The target was a bacterial PemK/MazF family toxin from a type II toxin-antitoxin system.

Target sequence: MNRGEVWWAQLPGLKGRRPVLLLTRTAVIGYRTSVTVAPLTRTIREIRSHVRLGANDGVPKESAVNLDDLQTIAKKRLVRHVTTLSRSRMQQVDEAIRFALALPPFQKDAP

Starting nanobody sequence: QVQLQESGGGLVQAGGSLRLSCTTSGFTISKLDLSWFRQAPGEEREFVGAIYSSGGRTDYADSVKGRFTISRDNAKNTFYLQMNSLKTEDTAVYYCARNDEPDEEGMEYVWGQGTQVTVSS

All structures were computer models, and effects on binding were predicted from their interfaces rather than measured.

Y52R was predicted to weaken binding relative to the starting nanobody, which remained the reference (the best design so far). Tyr52 in CDR2 had rested against target Gly54 and Glu62 and hydrogen-bonded to the Ala55 backbone. The mutant could not be placed reliably, suggesting that flexible, charged arginine was a poor substitute for the phenol ring.

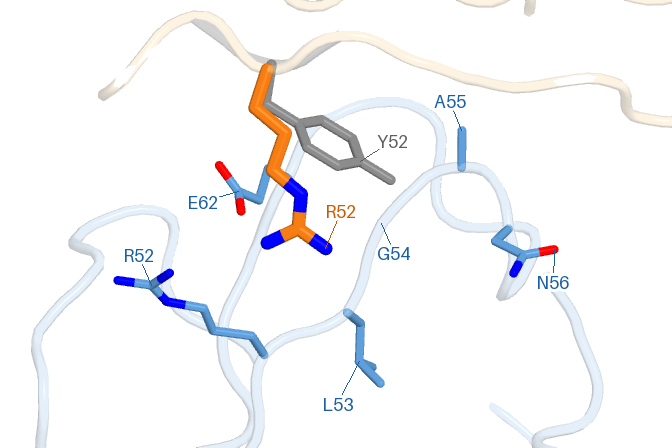
Y52R overlaid on the reference pose, with the old side chain gray, the new one orange and target residues, including Gly54, Ala55 and Glu62, blue. Each close-up shows one of several predicted models, with close polar atoms joined by dashes; some don't hold up in repeat predictions, and the text doesn't count them.

N99Q raised predicted affinity greatly, and this mutant became the reference. Like asparagine, the CDR3 glutamine lay against target Pro60 and Lys61. Elsewhere, binder Ser53 gained a hydrogen bond to Lys61, binder Tyr109 gained one to the target Ala55 backbone, and binder Glu105 met target Trp8, although binder Glu101 lost its salt bridge to Lys61. The longer side chain may have acted by resettling the surrounding loops.

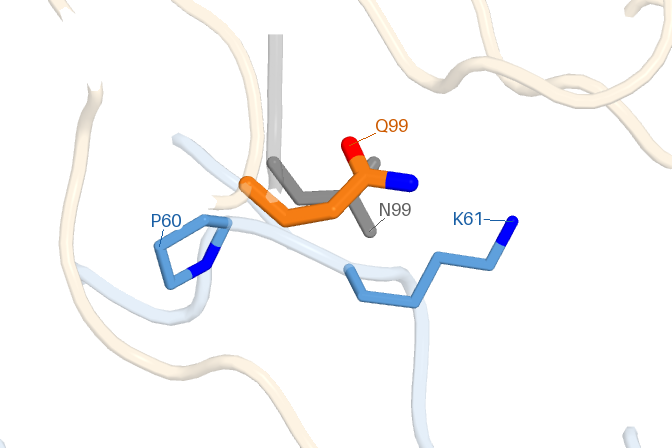
N99Q beside target Pro60 and Lys61.

With Y52W and E105M together, the modelled interface deteriorated sharply, and both were discarded. The pair enlarged the ring at binder position 52 and removed the charge of CDR3 Glu105, which had touched target Trp8, Pro19 and Arg42. No dependable complex emerged to show which mattered more.

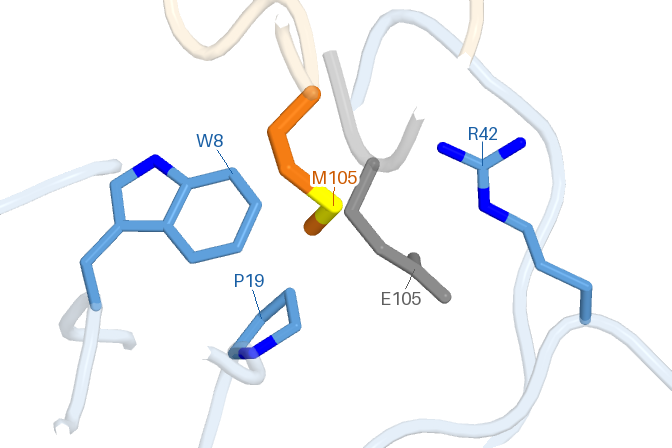
E105M overlaid on the reference pose near target Trp8, Pro19 and Arg42.

E108Y lowered predicted affinity and was not kept. Glu108 in CDR3 had formed a salt bridge with target Arg80, whereas tyrosine packed against and hydrogen-bonded to both Arg80 and Trp8. The charge pair was apparently worth more than these neutral contacts. Binder Asp33 also came near the similarly charged target Glu62.

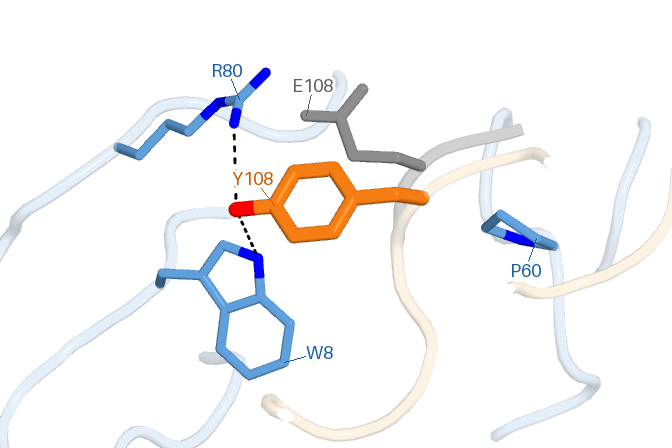
E108Y with target Trp8, Pro60 and Arg80.

Combining M107Q and Y109E in CDR3 was predicted to weaken binding severely, so the reference stood. Met107 had covered a hydrophobic patch of target Trp8, Pro19, Val59 and Val82, while binder Tyr109 had lain on target Gly58 and Pro60. Glutamine and glutamate probably suited these nonpolar surfaces poorly, but the mutant's binding geometry was uncertain.

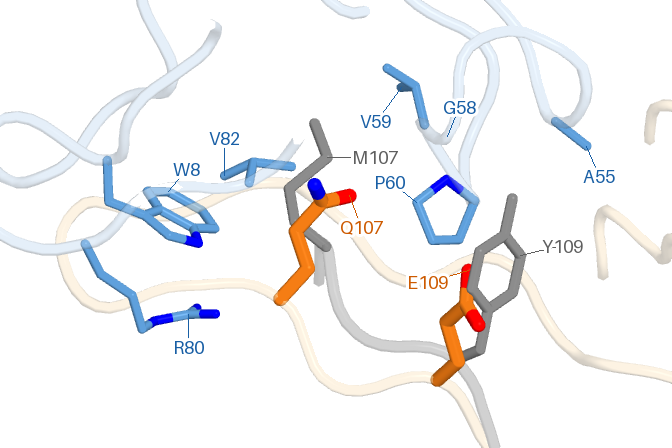
M107Q and Y109E overlaid on the reference pose near target Trp8, Val59, Pro60 and Val82.

The Y52K and E105Y mutant showed a steep fall in predicted affinity and was set aside. It exchanged the ring beside target Gly54 for a flexible cation, and the acid near target Arg42 for a bulky aromatic. Either could have been responsible, and modelling gave no trustworthy new contacts.

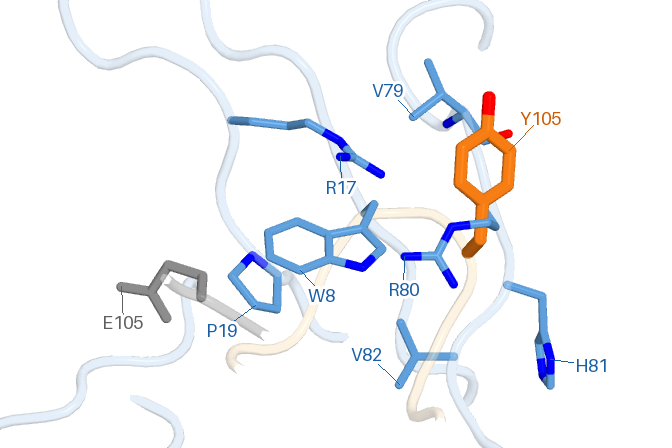
E105Y overlaid on the reference pose near target Trp8, Arg17, Pro19 and Arg80.

Pairing Y52N with G106Y made the modelled interface much worse, and neither was retained. Gly106 in CDR3 had only grazed target Trp8 and Lys61. Tyrosine there might have distorted the loop, and asparagine might have been too small to replace binder Tyr52, but without a credible bound arrangement both ideas remained conjecture.

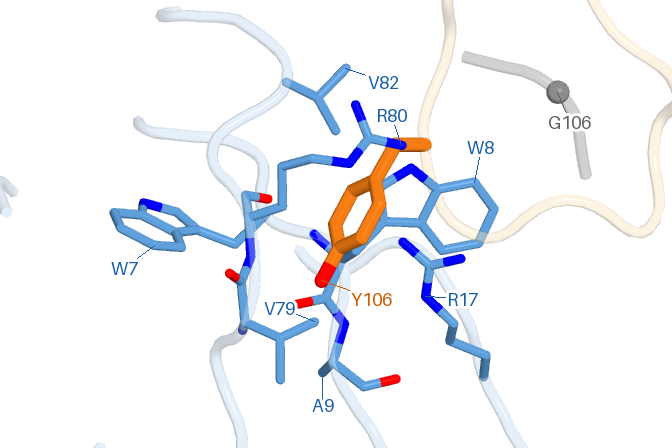
G106Y overlaid on the reference pose near target Trp8, Arg17 and Arg80.

Predicted affinity fell sharply with D33Y and R98I, leaving the reference unchanged. Asp33 in CDR1 had made a salt bridge to target Lys61 and a hydrogen bond to the Glu62 backbone, whereas CDR3 Arg98 had scarcely reached target Pro60. Losing the charge pair was a plausible cost, though the replacements were not separated and the mutant's placement was unresolved.

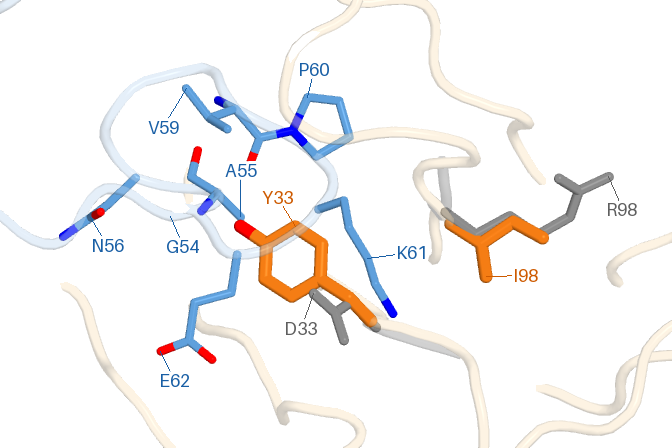
D33Y and R98I overlaid on the reference pose near target Pro60, Lys61 and Glu62.

Y52F with E104Q was predicted to weaken binding greatly and was rejected. One replacement removed the Tyr52 hydroxyl, the likely partner of the target Ala55 backbone, and the other neutralized a CDR3 acid in marginal contact with target Arg42. Although both were conservative, the pair yielded no convincing complex.

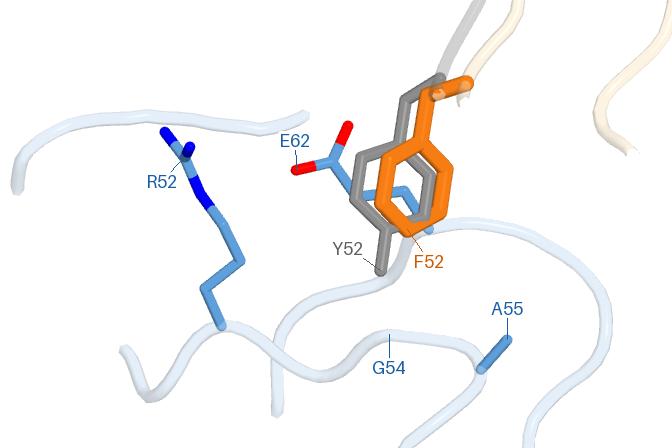
Y52F with target Arg52, Gly54, Ala55 and Glu62.

Q99F and E108D together caused a large deterioration of the modelled interface and were dropped. Phenylalanine may have been too bulky beside target Pro60 and Lys61, or aspartate too short to keep the salt bridge to target Arg80. The model was too uncertain to distinguish these possibilities.

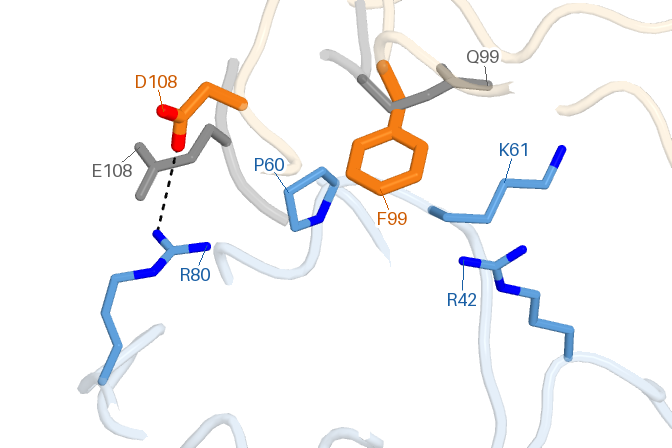
Q99F and E108D with target Arg42, Pro60, Lys61 and Arg80.

M107F reduced predicted affinity, so methionine stayed. Phenylalanine kept the contacts with target Trp8, Pro19, Val59 and Val82 and added Leu40 and Pro60, but binder Glu105 lost its packing against Trp8. A pliable chain perhaps fitted this patch with less disturbance to its neighbours than a rigid ring.

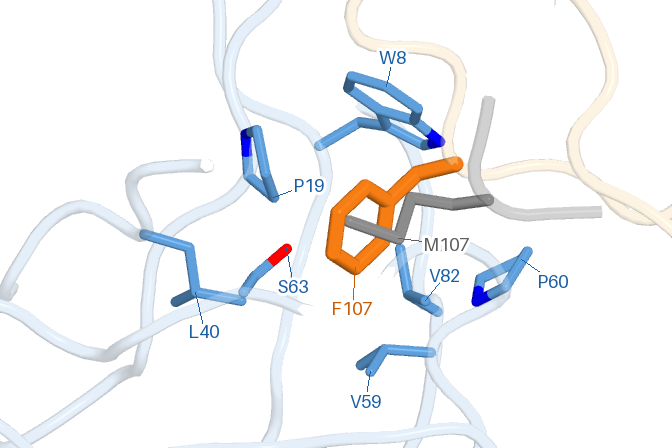
M107F among target Trp8, Pro19, Leu40, Val59, Pro60 and Val82.

S54G with Y109W was predicted to strengthen binding, and both entered the reference. Neither serine nor glycine at CDR2 position 54 touched the target consistently. Trp109 gave up the tyrosine's hydrogen bond to target Ala55 but spread over Ala55 and Val59 as well as Gly58 and Pro60. Broader packing could explain the gain, although an effect of glycine on loop shape was not excluded.

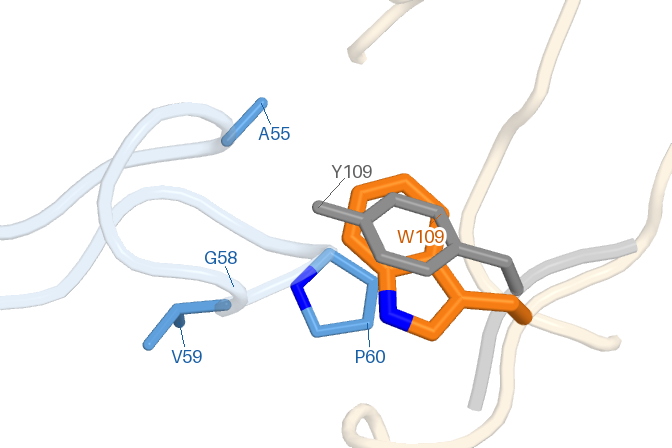
Y109W with target Ala55, Gly58, Val59 and Pro60.

The modelled interface deteriorated with Y52H, and tyrosine was retained. Histidine still touched target Glu62 but lost both the Gly54 contact and the hydrogen bond to Ala55, presumably because its smaller ring could not span the site. Binder Asp59 also approached target Glu62, a possible source of repulsion.

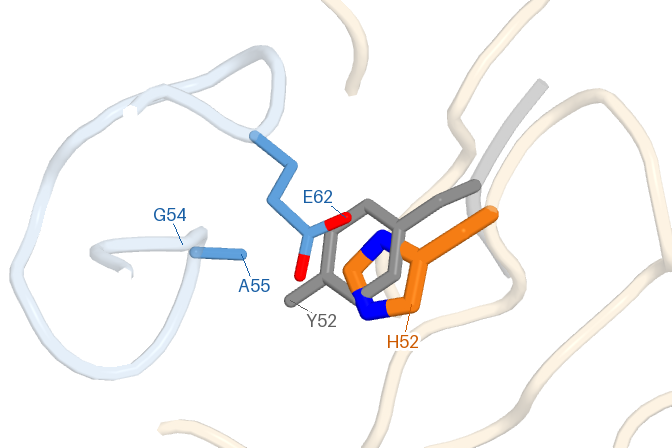
Y52H with target Gly54, Ala55 and Glu62.

G54R and Q99D left predicted affinity about the same and were not adopted. Binder Arg54 reached target Ile44 and hydrogen-bonded to the Arg42 backbone. Target Lys61 gained a salt bridge with binder Asp99 and a hydrogen bond to the Pro102 backbone, but lost the equivalent bonds to binder Asp33 and Lys31. The lysine had changed partners, and gains and losses seemed to cancel.

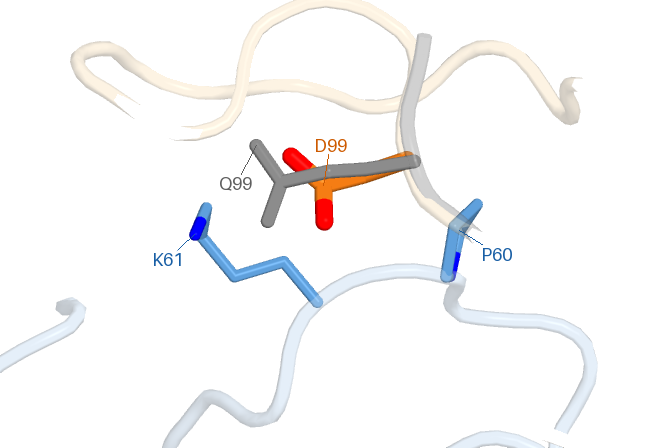
Q99D beside target Pro60 and Lys61.

With Q99D and P102D, predicted affinity rose, and the mutant became the reference. Asp99 lay against target Pro60 and Lys61 without a salt bridge, and CDR3 position 102 made no lasting contact before or after. However, binder Asp103 and Met107 gained contacts with target Trp8 and Leu40, respectively, and binder Gly106 formed a main-chain hydrogen bond with Lys61, which lost its bond to binder Ser53. The benefit probably came from an adjustment of CDR3 and could not be assigned to either replacement alone.

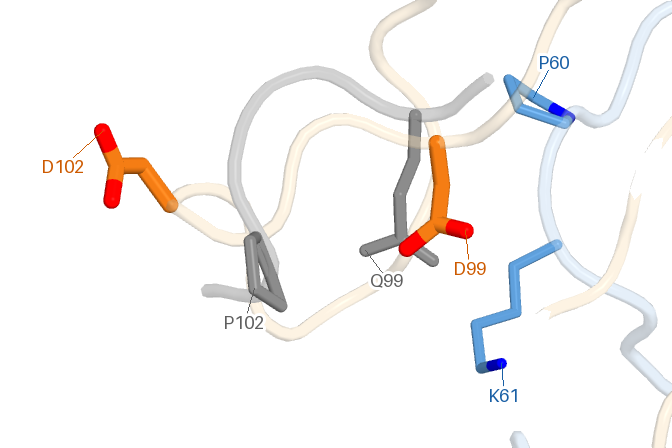
Q99D and P102D with target Pro60 and Lys61.

S35Q was predicted to weaken binding markedly and was discarded. Ser35 in CDR1 had only brushed target Ala55. Glutamine packed against that residue and hydrogen-bonded to the target Pro60 backbone, while the binder's framework Phe37 lost contact with Ala55. Crowding was possible, but the contacts did not explain so large a decline.

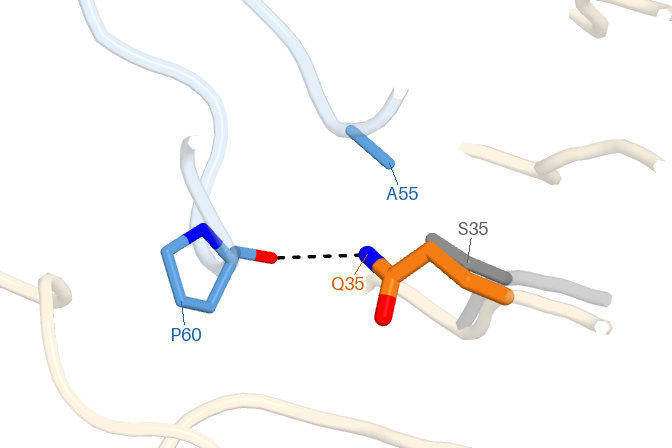
S35Q beside target Ala55 and Pro60.

R98I combined with G106F lowered predicted affinity substantially, and the reference was kept. Ile98 had no consistent target partner. Phe106 reached target Arg17 but lacked the glycine's main-chain bond to Lys61. Although binder Met107 gained target Pro60, binder Asp103 and Glu105 lost their packing against target Trp8, as did Phe37 against target Ala55, suggesting a wider disturbance from one or both replacements.

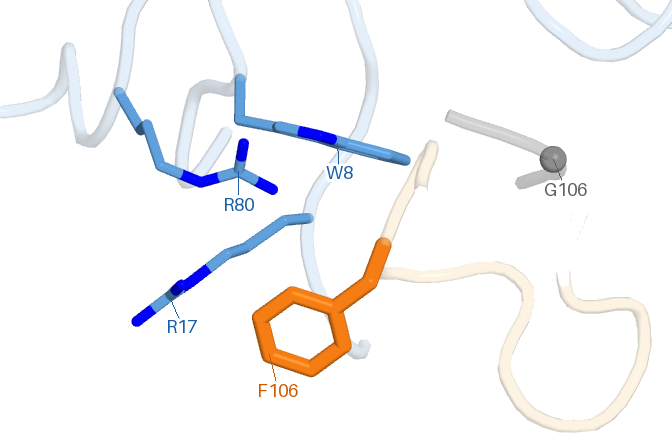
G106F near target Trp8, Arg17 and Arg80, with the reference binder overlaid on the mutant pose.

The best design overall carried S54G, N99D (by way of glutamine), P102D and Y109W. Its interface was modelled with confidence, and its predicted affinity was far above that of the starting nanobody.

Final nanobody sequence: QVQLQESGGGLVQAGGSLRLSCTTSGFTISKLDLSWFRQAPGEEREFVGAIYSGGGRTDYADSVKGRFTISRDNAKNTFYLQMNSLKTEDTAVYYCARDDEDDEEGMEWVWGQGTQVTVSS

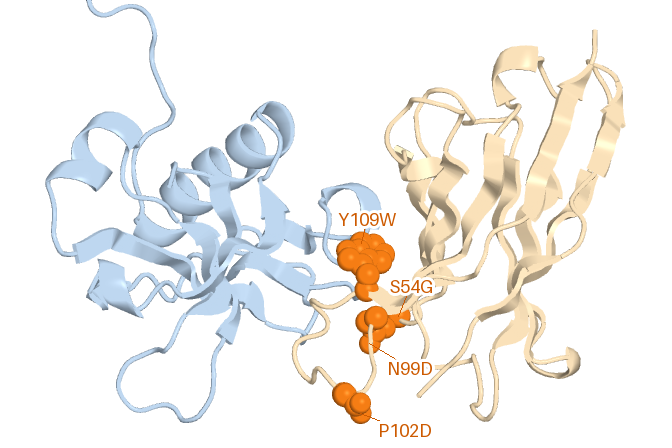
The final complex, with the target pale blue, the binder pale orange and side chains that differ from the start as orange spheres.

Overall, the predictions favored a binder that enclosed the target stretch from Gly54 to Glu62 and covered the hydrophobic patch around Trp8. On the binder, this meant tyrosine at 52 for both packing and a hydrogen bond, flexible methionine at 107 and a large aromatic at 109, with framework Phe37 and Phe47 against target Ala55. Acidic binder side chains matched the target's bases: Asp33 with Lys61, Glu105 with Arg18, and Glu108 with Arg17 and Arg80. Binder Arg57 paired in turn with target Glu62. Position 99 suited glutamine, or aspartate alongside Asp102, while small residues appeared preferable at 35 and, on the evidence of paired replacements only, at 106.

The predictions disfavored replacing Tyr52, making 107 and 109 polar together, and trading salt-bridging acids for aromatics. Larger side chains at 35, 107 and 108 added local contacts yet lowered predicted affinity, each time with the loss of an existing interaction.